The starting design was an 83-residue minibinder of three helices, set against the transcriptional regulator MraZ.

Target sequence: MVNKGRKRNSRLHRMDQKGRVAIPFSIRRDLRYGELLYLTKGLDPCIYVYTEEEWKKLIARFEEASLGKTSVRKKIRKIMGEVEEVEIDPQGRIRIPSHLAQYAGLEDQCFFARMPRWFEIWNPEKYREYMEESEDEEEIEEFPL

Starting binder sequence: MSSEEERFKARANAIILYIILRLVDAIKDKSPEELKKLLEEILEEAKKRLSPEMFKRVLEQATPLANEIIEGLEEKEKKRKKS

Computed backbone of the complex, before any changes:
Amino acid sequence: MVNKGRKRNSRLHRMDQKGRVAIPFSIRRDLRYGELLYLTKGLDPCIYVYTEEEWKKLIARFEEASLGKTSVRKKIRKIMGEVEEVEIDPQGRIRIPSHLAQYAGLEDQCFFARMPRWFEIWNPEKYREYMEESEDEEEIEEFPL
Amino acid sequence: MSSEEERFKARANAIILYIILRLVDAIKDKSPEELKKLLEEILEEAKKRLSPEMFKRVLEQATPLANEIIEGLEEKEKKRKKS
């Protein structure tokens, strides 16, 4: 007995053993193949993904704020932490670096959440738990990145 | 345990960056004095919404950075008025 495709969550994709995962079409339609994506550790427990365009905008905003002061630039970059560059392959997939996959607790499936200026990659069970905790605690949920 | 600490620090850093971006976005429309007032308003909101531990960390790191940015704007304004 075969179910129709409307029952699949379009933002839930499998990650292979090499850490490759296809970006959902709902997110990918705004992306160009060959474009670099910038991955960083997110709020618990996910990966933030910036497009090259959004990453450049973010950097430009911080450069403006530095006003030529090296100390300000250094402090901002320390707070931002390390970022990983990945390329979208011809099949619309990215390879998630192993340390980010470990940080986010990724296993065989990834849930993709869209945010205004980035998107996020989550372990699906942890995303569900995170959404339940936010509802109960009235905490930082209103401080997005 | 180590993972919990890492998540706490990452969350604090994200909040600090958010605060700084709100100030940066306001630079075109606000004077340095107005930016100081905006910073106070943002920090008061953060105090209401964050745990005491998180707020303490955010306040300690965001305030000096924000003040450096605002001071830089004050210096830039002084140089423009000399011409």

All structures and effects described here were computed from predicted models of the complex, and none was measured.

The binder's first helix supplied most of the interface. Its Leu17, Ile20 and Leu21 met a hydrophobic surface formed by the target's Leu58, Phe62, Ile79 and Met80, while Glu6 and Asp25 formed salt bridges with the target's Lys41 and Arg61. The second helix lay against the target's tail, around Phe143, and the third against its Val72 and Lys75. Each round mutated the best binder so far, the incumbent.

In round 1, given A14W in the first helix, the model expected greatly improved binding. Alanine had touched only the target's Leu43. Tryptophan also reached Gly42 and Tyr48 and formed a hydrogen bond to the backbone of Lys41, while the binder's Arg11 gained a salt bridge with the target's Asp44. The indole probably suited this site by filling empty space while offering a hydrogen-bond donor. This design became the incumbent.

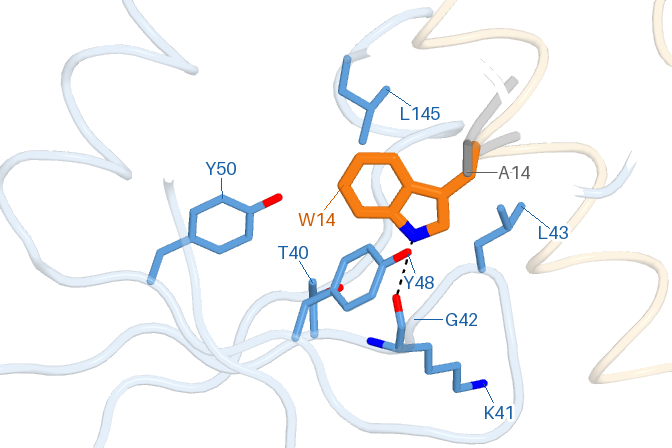
A14W beside the target's Lys41, Leu43 and Tyr48, with the old side chain gray, the new one orange and target residues blue. Dashes in these pictures mark polar contacts in a single prediction; a bond that most other predictions lack is treated as absent in the text.

In round 2, the binder bearing S3K was predicted to perform like the incumbent. Serine, near the start of the first helix, had no lasting contact. Lysine brought its positive charge near the target's Lys126, apparently at little cost, and was not kept.

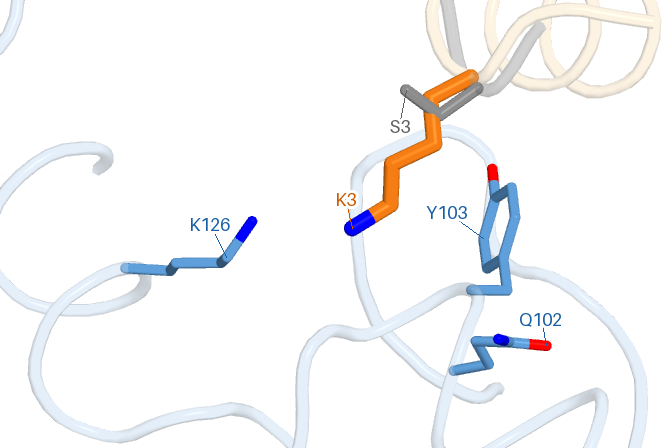
S3K with the target's Gln102, Tyr103 and Lys126.

Once R7W, Y18M and K76L were introduced in round 3, the modelled interaction persisted essentially unaltered. Trp7 retained arginine's contact with the target's Pro45 and added Tyr103, including a backbone hydrogen bond, and Lys126. Met18 exchanged the target's Pro144 for Leu43, and position 76 engaged the target with neither side chain. The binder's Val24 lost touch with the target's Arg61. Gains and losses may have cancelled, and the incumbent stood.

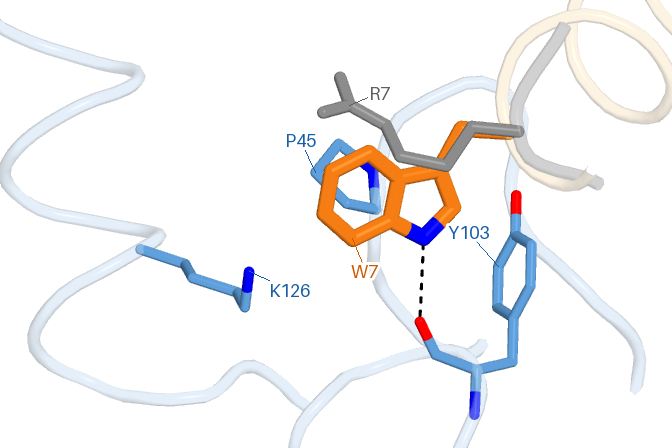
R7W with the target's Pro45, Tyr103 and Lys126.

What I27M did in round 4 was boost predicted binding. Isoleucine, late in the first helix, had made no persistent contact, whereas the longer, flexible methionine reached the target's Leu67. The binder's Leu73 gave up its own contact there, so methionine may simply have covered that loop residue better. The mutation was carried forward.

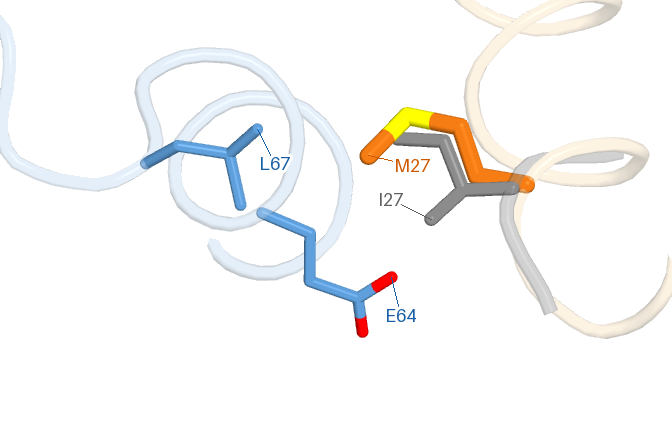
I27M with the target's Glu64 and Leu67.

Given A10Q in round 5, the model expected about the same binding. Glutamine preserved alanine's contacts with the target's Lys41 and Tyr103 and added a hydrogen bond to the Lys41 backbone. Such a bond may do little more than replace one to water. The incumbent remained.

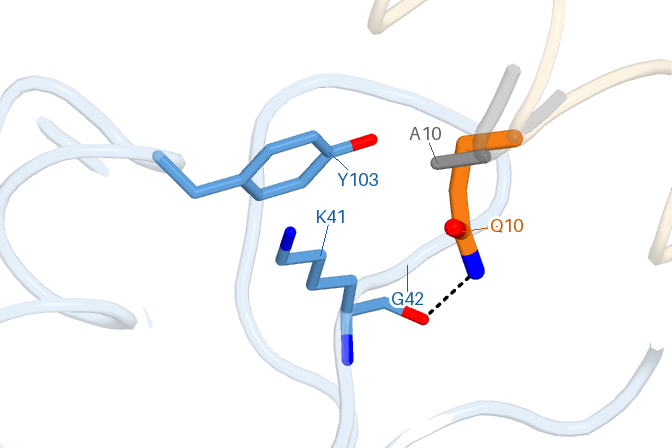
A10Q with the target's Lys41, Gly42 and Tyr103.

The binder bearing Y18M alone, in round 6, matched the incumbent in the prediction and was set aside. Tyrosine had rested against the target's Leu43, Phe143 and Leu145, and methionine retained only Phe143. The aromatic ring therefore seemed dispensable.

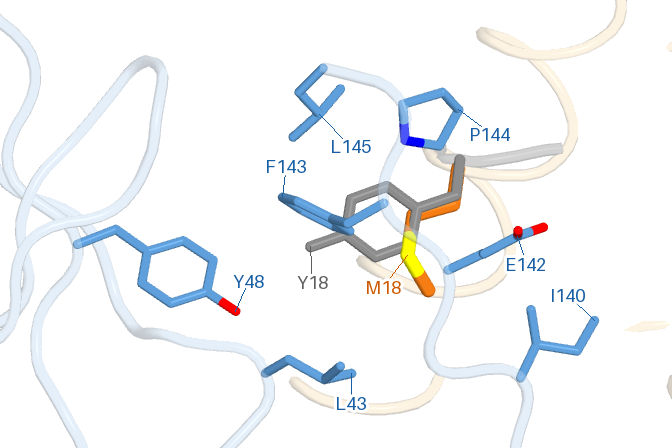
Y18M with the target's Leu43, Phe143 and Leu145.

Once E6A, A10K and L50R were introduced in round 7, the modelled interaction weakened sharply, and the set was dropped. Ala6 lost the salt bridge to the target's Lys41, and Lys10 touched Tyr103 but no longer Lys41. Arg50, in a binder loop, gained a hydrogen bond to the target's Glu139 backbone, but the binder's Ile15, Ile20 and Leu65 all shed hydrophobic contacts. Removing an acid and adding a base beside Lys41 plausibly hurt, although no mutation was tested alone.

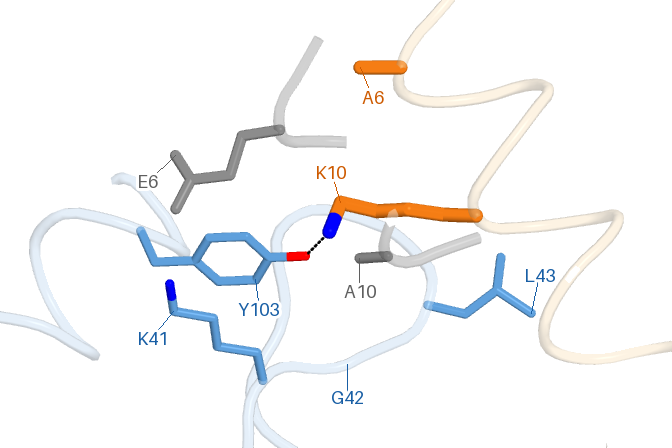
A10K and E6A with the target's Lys41, Leu43 and Tyr103.

In round 8, L17V, R49Y and L65M together greatly reduced predicted binding and were discarded. The shorter Val17 no longer reached the target's Met80, and Tyr49 forfeited arginine's salt bridge to Glu142. In the third helix, Met65 kept the target's Lys75 but lost Val72 and Ile76. The binder's Ile15 and Tyr18 also parted from the target's Phe143. Poorer hydrophobic fit was a likely cause, but the blame could not be divided.

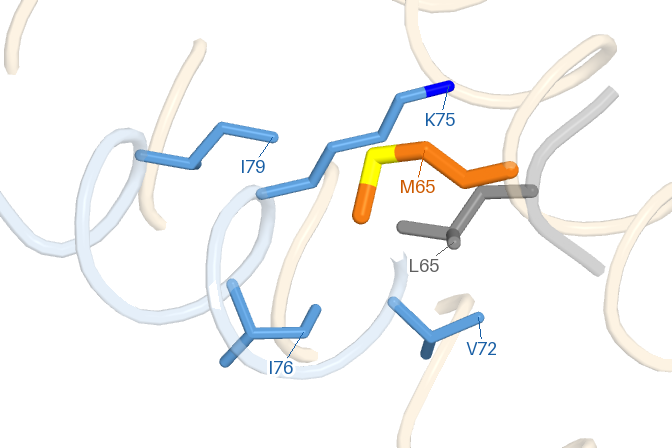
L65M with the target's Val72, Lys75, Ile76 and Ile79.

Given S3K on the Met27 incumbent in round 9, the model expected unaltered binding. Where serine had been free of the target, lysine just grazed its Gln102, apparently too lightly to matter. Serine stayed.

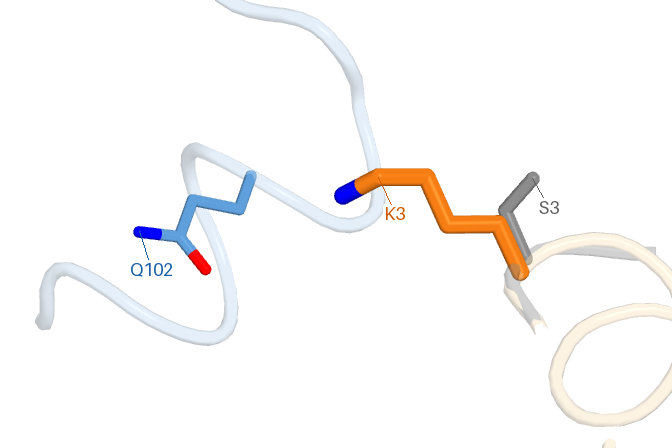
S3K with the target's Gln102.

The binder bearing A10Q, Y18M and L73F in round 10 was predicted to outperform the incumbent, and replaced it. Gln10 again bonded to the target's Lys41 backbone, Met18 lay against Leu43 and Pro144, and Phe73, like the leucine before it, only brushed Leu67. Some contacts disappeared, including that between the binder's Met27 and the target's Leu67, so the contacts did not explain the gain. Since A10Q and Y18M had each been neutral alone, either L73F or the combination may have been responsible.

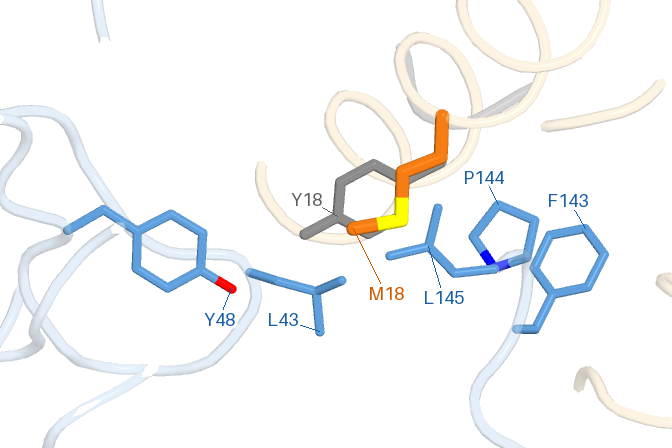
Y18M with the target's Leu43, Phe143 and Pro144.

Once S3K was introduced into this new incumbent in round 11, the modelled interaction was essentially unchanged. Lysine again merely skimmed the target's Gln102, consistent with a position at the margin of the interface, and was not adopted.

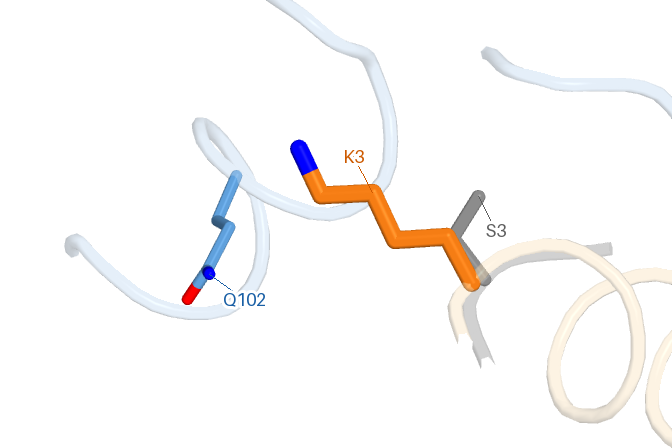
S3K beside the target's Gln102.

In round 12, W14Y, R49I and L65S together cut predicted binding severely and were rejected. The model could not place this binder reliably, so no new contacts could be read. Tyrosine may have failed to reproduce tryptophan's fit and hydrogen bond at the target's Lys41, and small, polar serine would be a poor substitute for leucine against Val72. Arg49 had been only loosely engaged by then. The separate effects remained unknown.

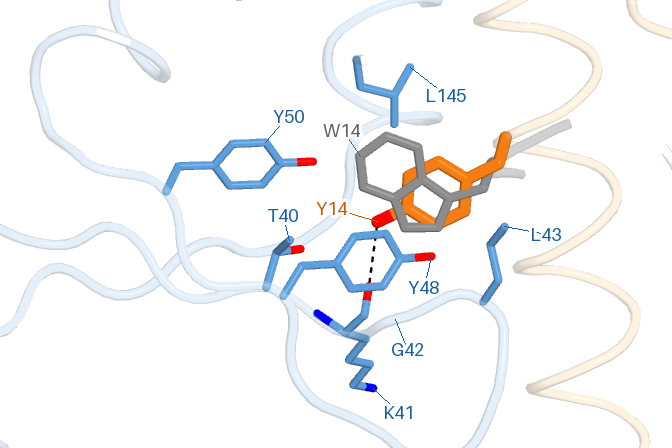
W14Y with the target's Lys41, Gly42, Leu43 and Tyr48.

Given K76L in round 13, the model expected no real change in binding. Lysine and leucine alike made only glancing contact from the third helix to the target's Leu67, so the added hydrophobicity probably had little to bury against. Lysine was retained.

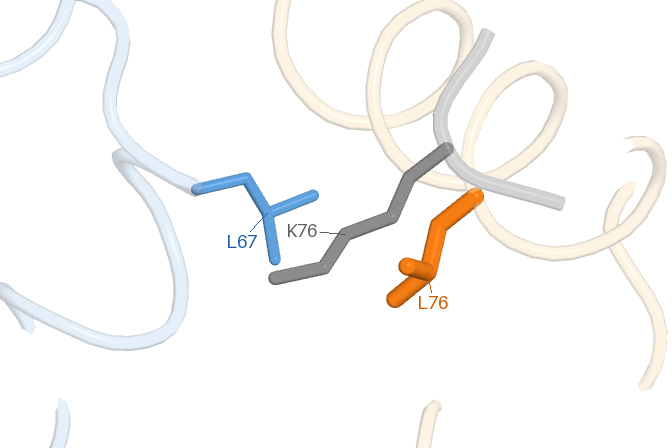
K76L with the target's Leu67.

The binder bearing I20F in round 14 was predicted to underperform the incumbent by a wide margin. Isoleucine had fitted against the target's Phe62, whereas phenylalanine met Ile79 instead. In the binder's third helix, Glu68 lost its hydrogen bond to the target's Ser71, and Ile69 its contact with Val72. The rigid ring was probably too bulky for the site and disturbed neighbouring packing. Isoleucine stayed.

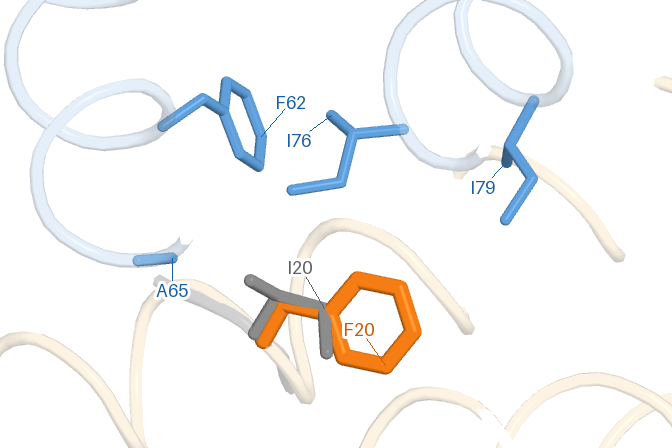
I20F with the target's Phe62, Ala65, Ile76 and Ile79.

Once D29E was introduced in round 15, the modelled interaction persisted much as before. Neither acid, at the far end of the first helix, held any contact with the target, and the incumbent stood.

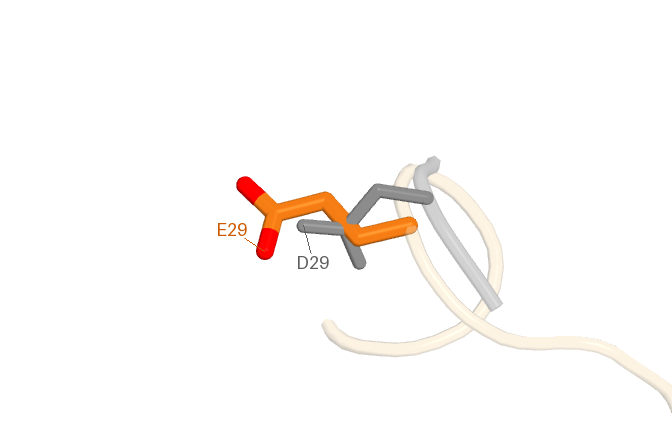
D29E, with no target residue near enough to be drawn.

What I19F did in round 16 was leave predicted binding about as it was. Phenylalanine kept isoleucine's contact with the target's Phe143 and added Ile140, but the binder's Ile15 lost Phe143. The tail seemed to accommodate the ring without rewarding it, and the mutation was not kept.

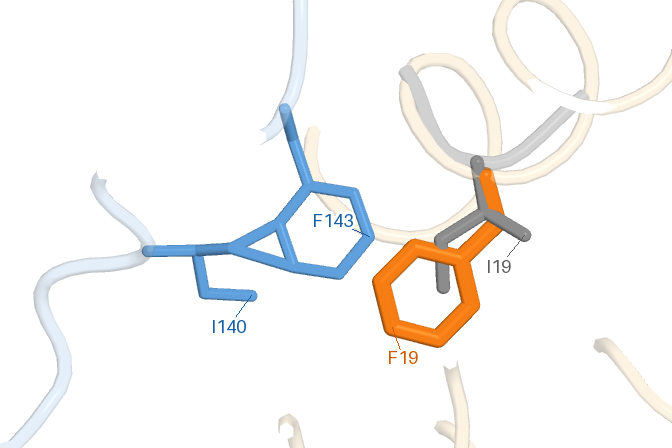
I19F with the target's Ile140 and Phe143.

Given R22Q in round 17, the model expected similar binding. Arginine had leaned on the target's Pro144, while glutamine only brushed Phe143 and Pro144. That contact evidently contributed little, and the incumbent remained.

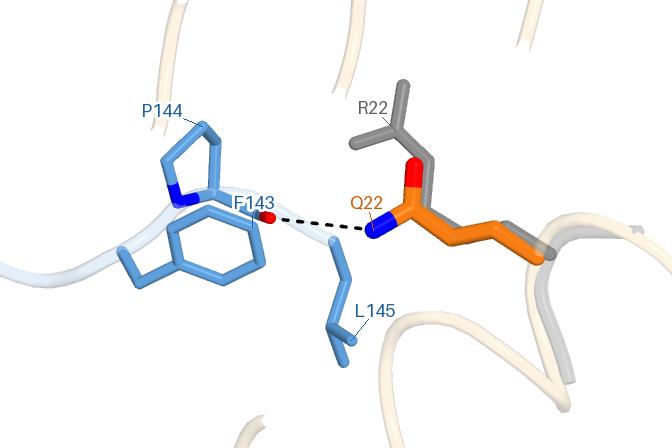
R22Q with the target's Phe143, Pro144 and Leu145.

The best design overall was that of round 10, carrying A10Q, A14W, Y18M, I27M and L73F. Its interface was modelled with confidence, and its predicted binding far exceeded that of the starting design.

Final binder sequence: MSSEEERFKQRANWIILMIILRLVDAMKDKSPEELKKLLEEILEEAKKRLSPEMFKRVLEQATPLANEIIEGFEEKEKKRKKS

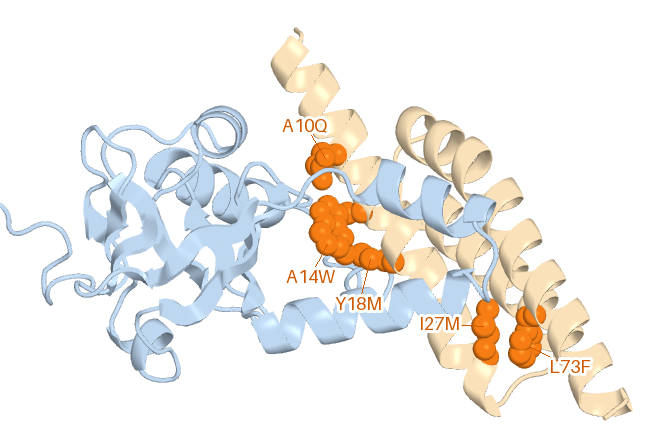
The whole final complex, with the target pale blue, the binder pale orange and side chains that differ from the start as orange spheres.

Above all, the predictions favored tryptophan at binder position 14, lying against the target's Leu43 and Tyr48 and bonding to its Lys41 backbone. They favored keeping aliphatic residues at 17, 20 and 21 against the surface around the target's Phe62, and leucine at 65 against its Val72. The binder's Glu6, Asp25 and Glu68 complemented the target's Lys41, Arg61 and Lys75. Methionine at 27 helped when introduced, while Gln10, Met18 and Phe73 helped as a set. Positions 3, 18, 19, 22, 29 and 76 tolerated the substitutions tried.

The clearest change to avoid was an aromatic ring at 20. On the weaker evidence of combined mutations, the predictions also disfavored a more positive charge beside the target's Lys41, and replacing the binder's Trp14, Leu17 or Leu65.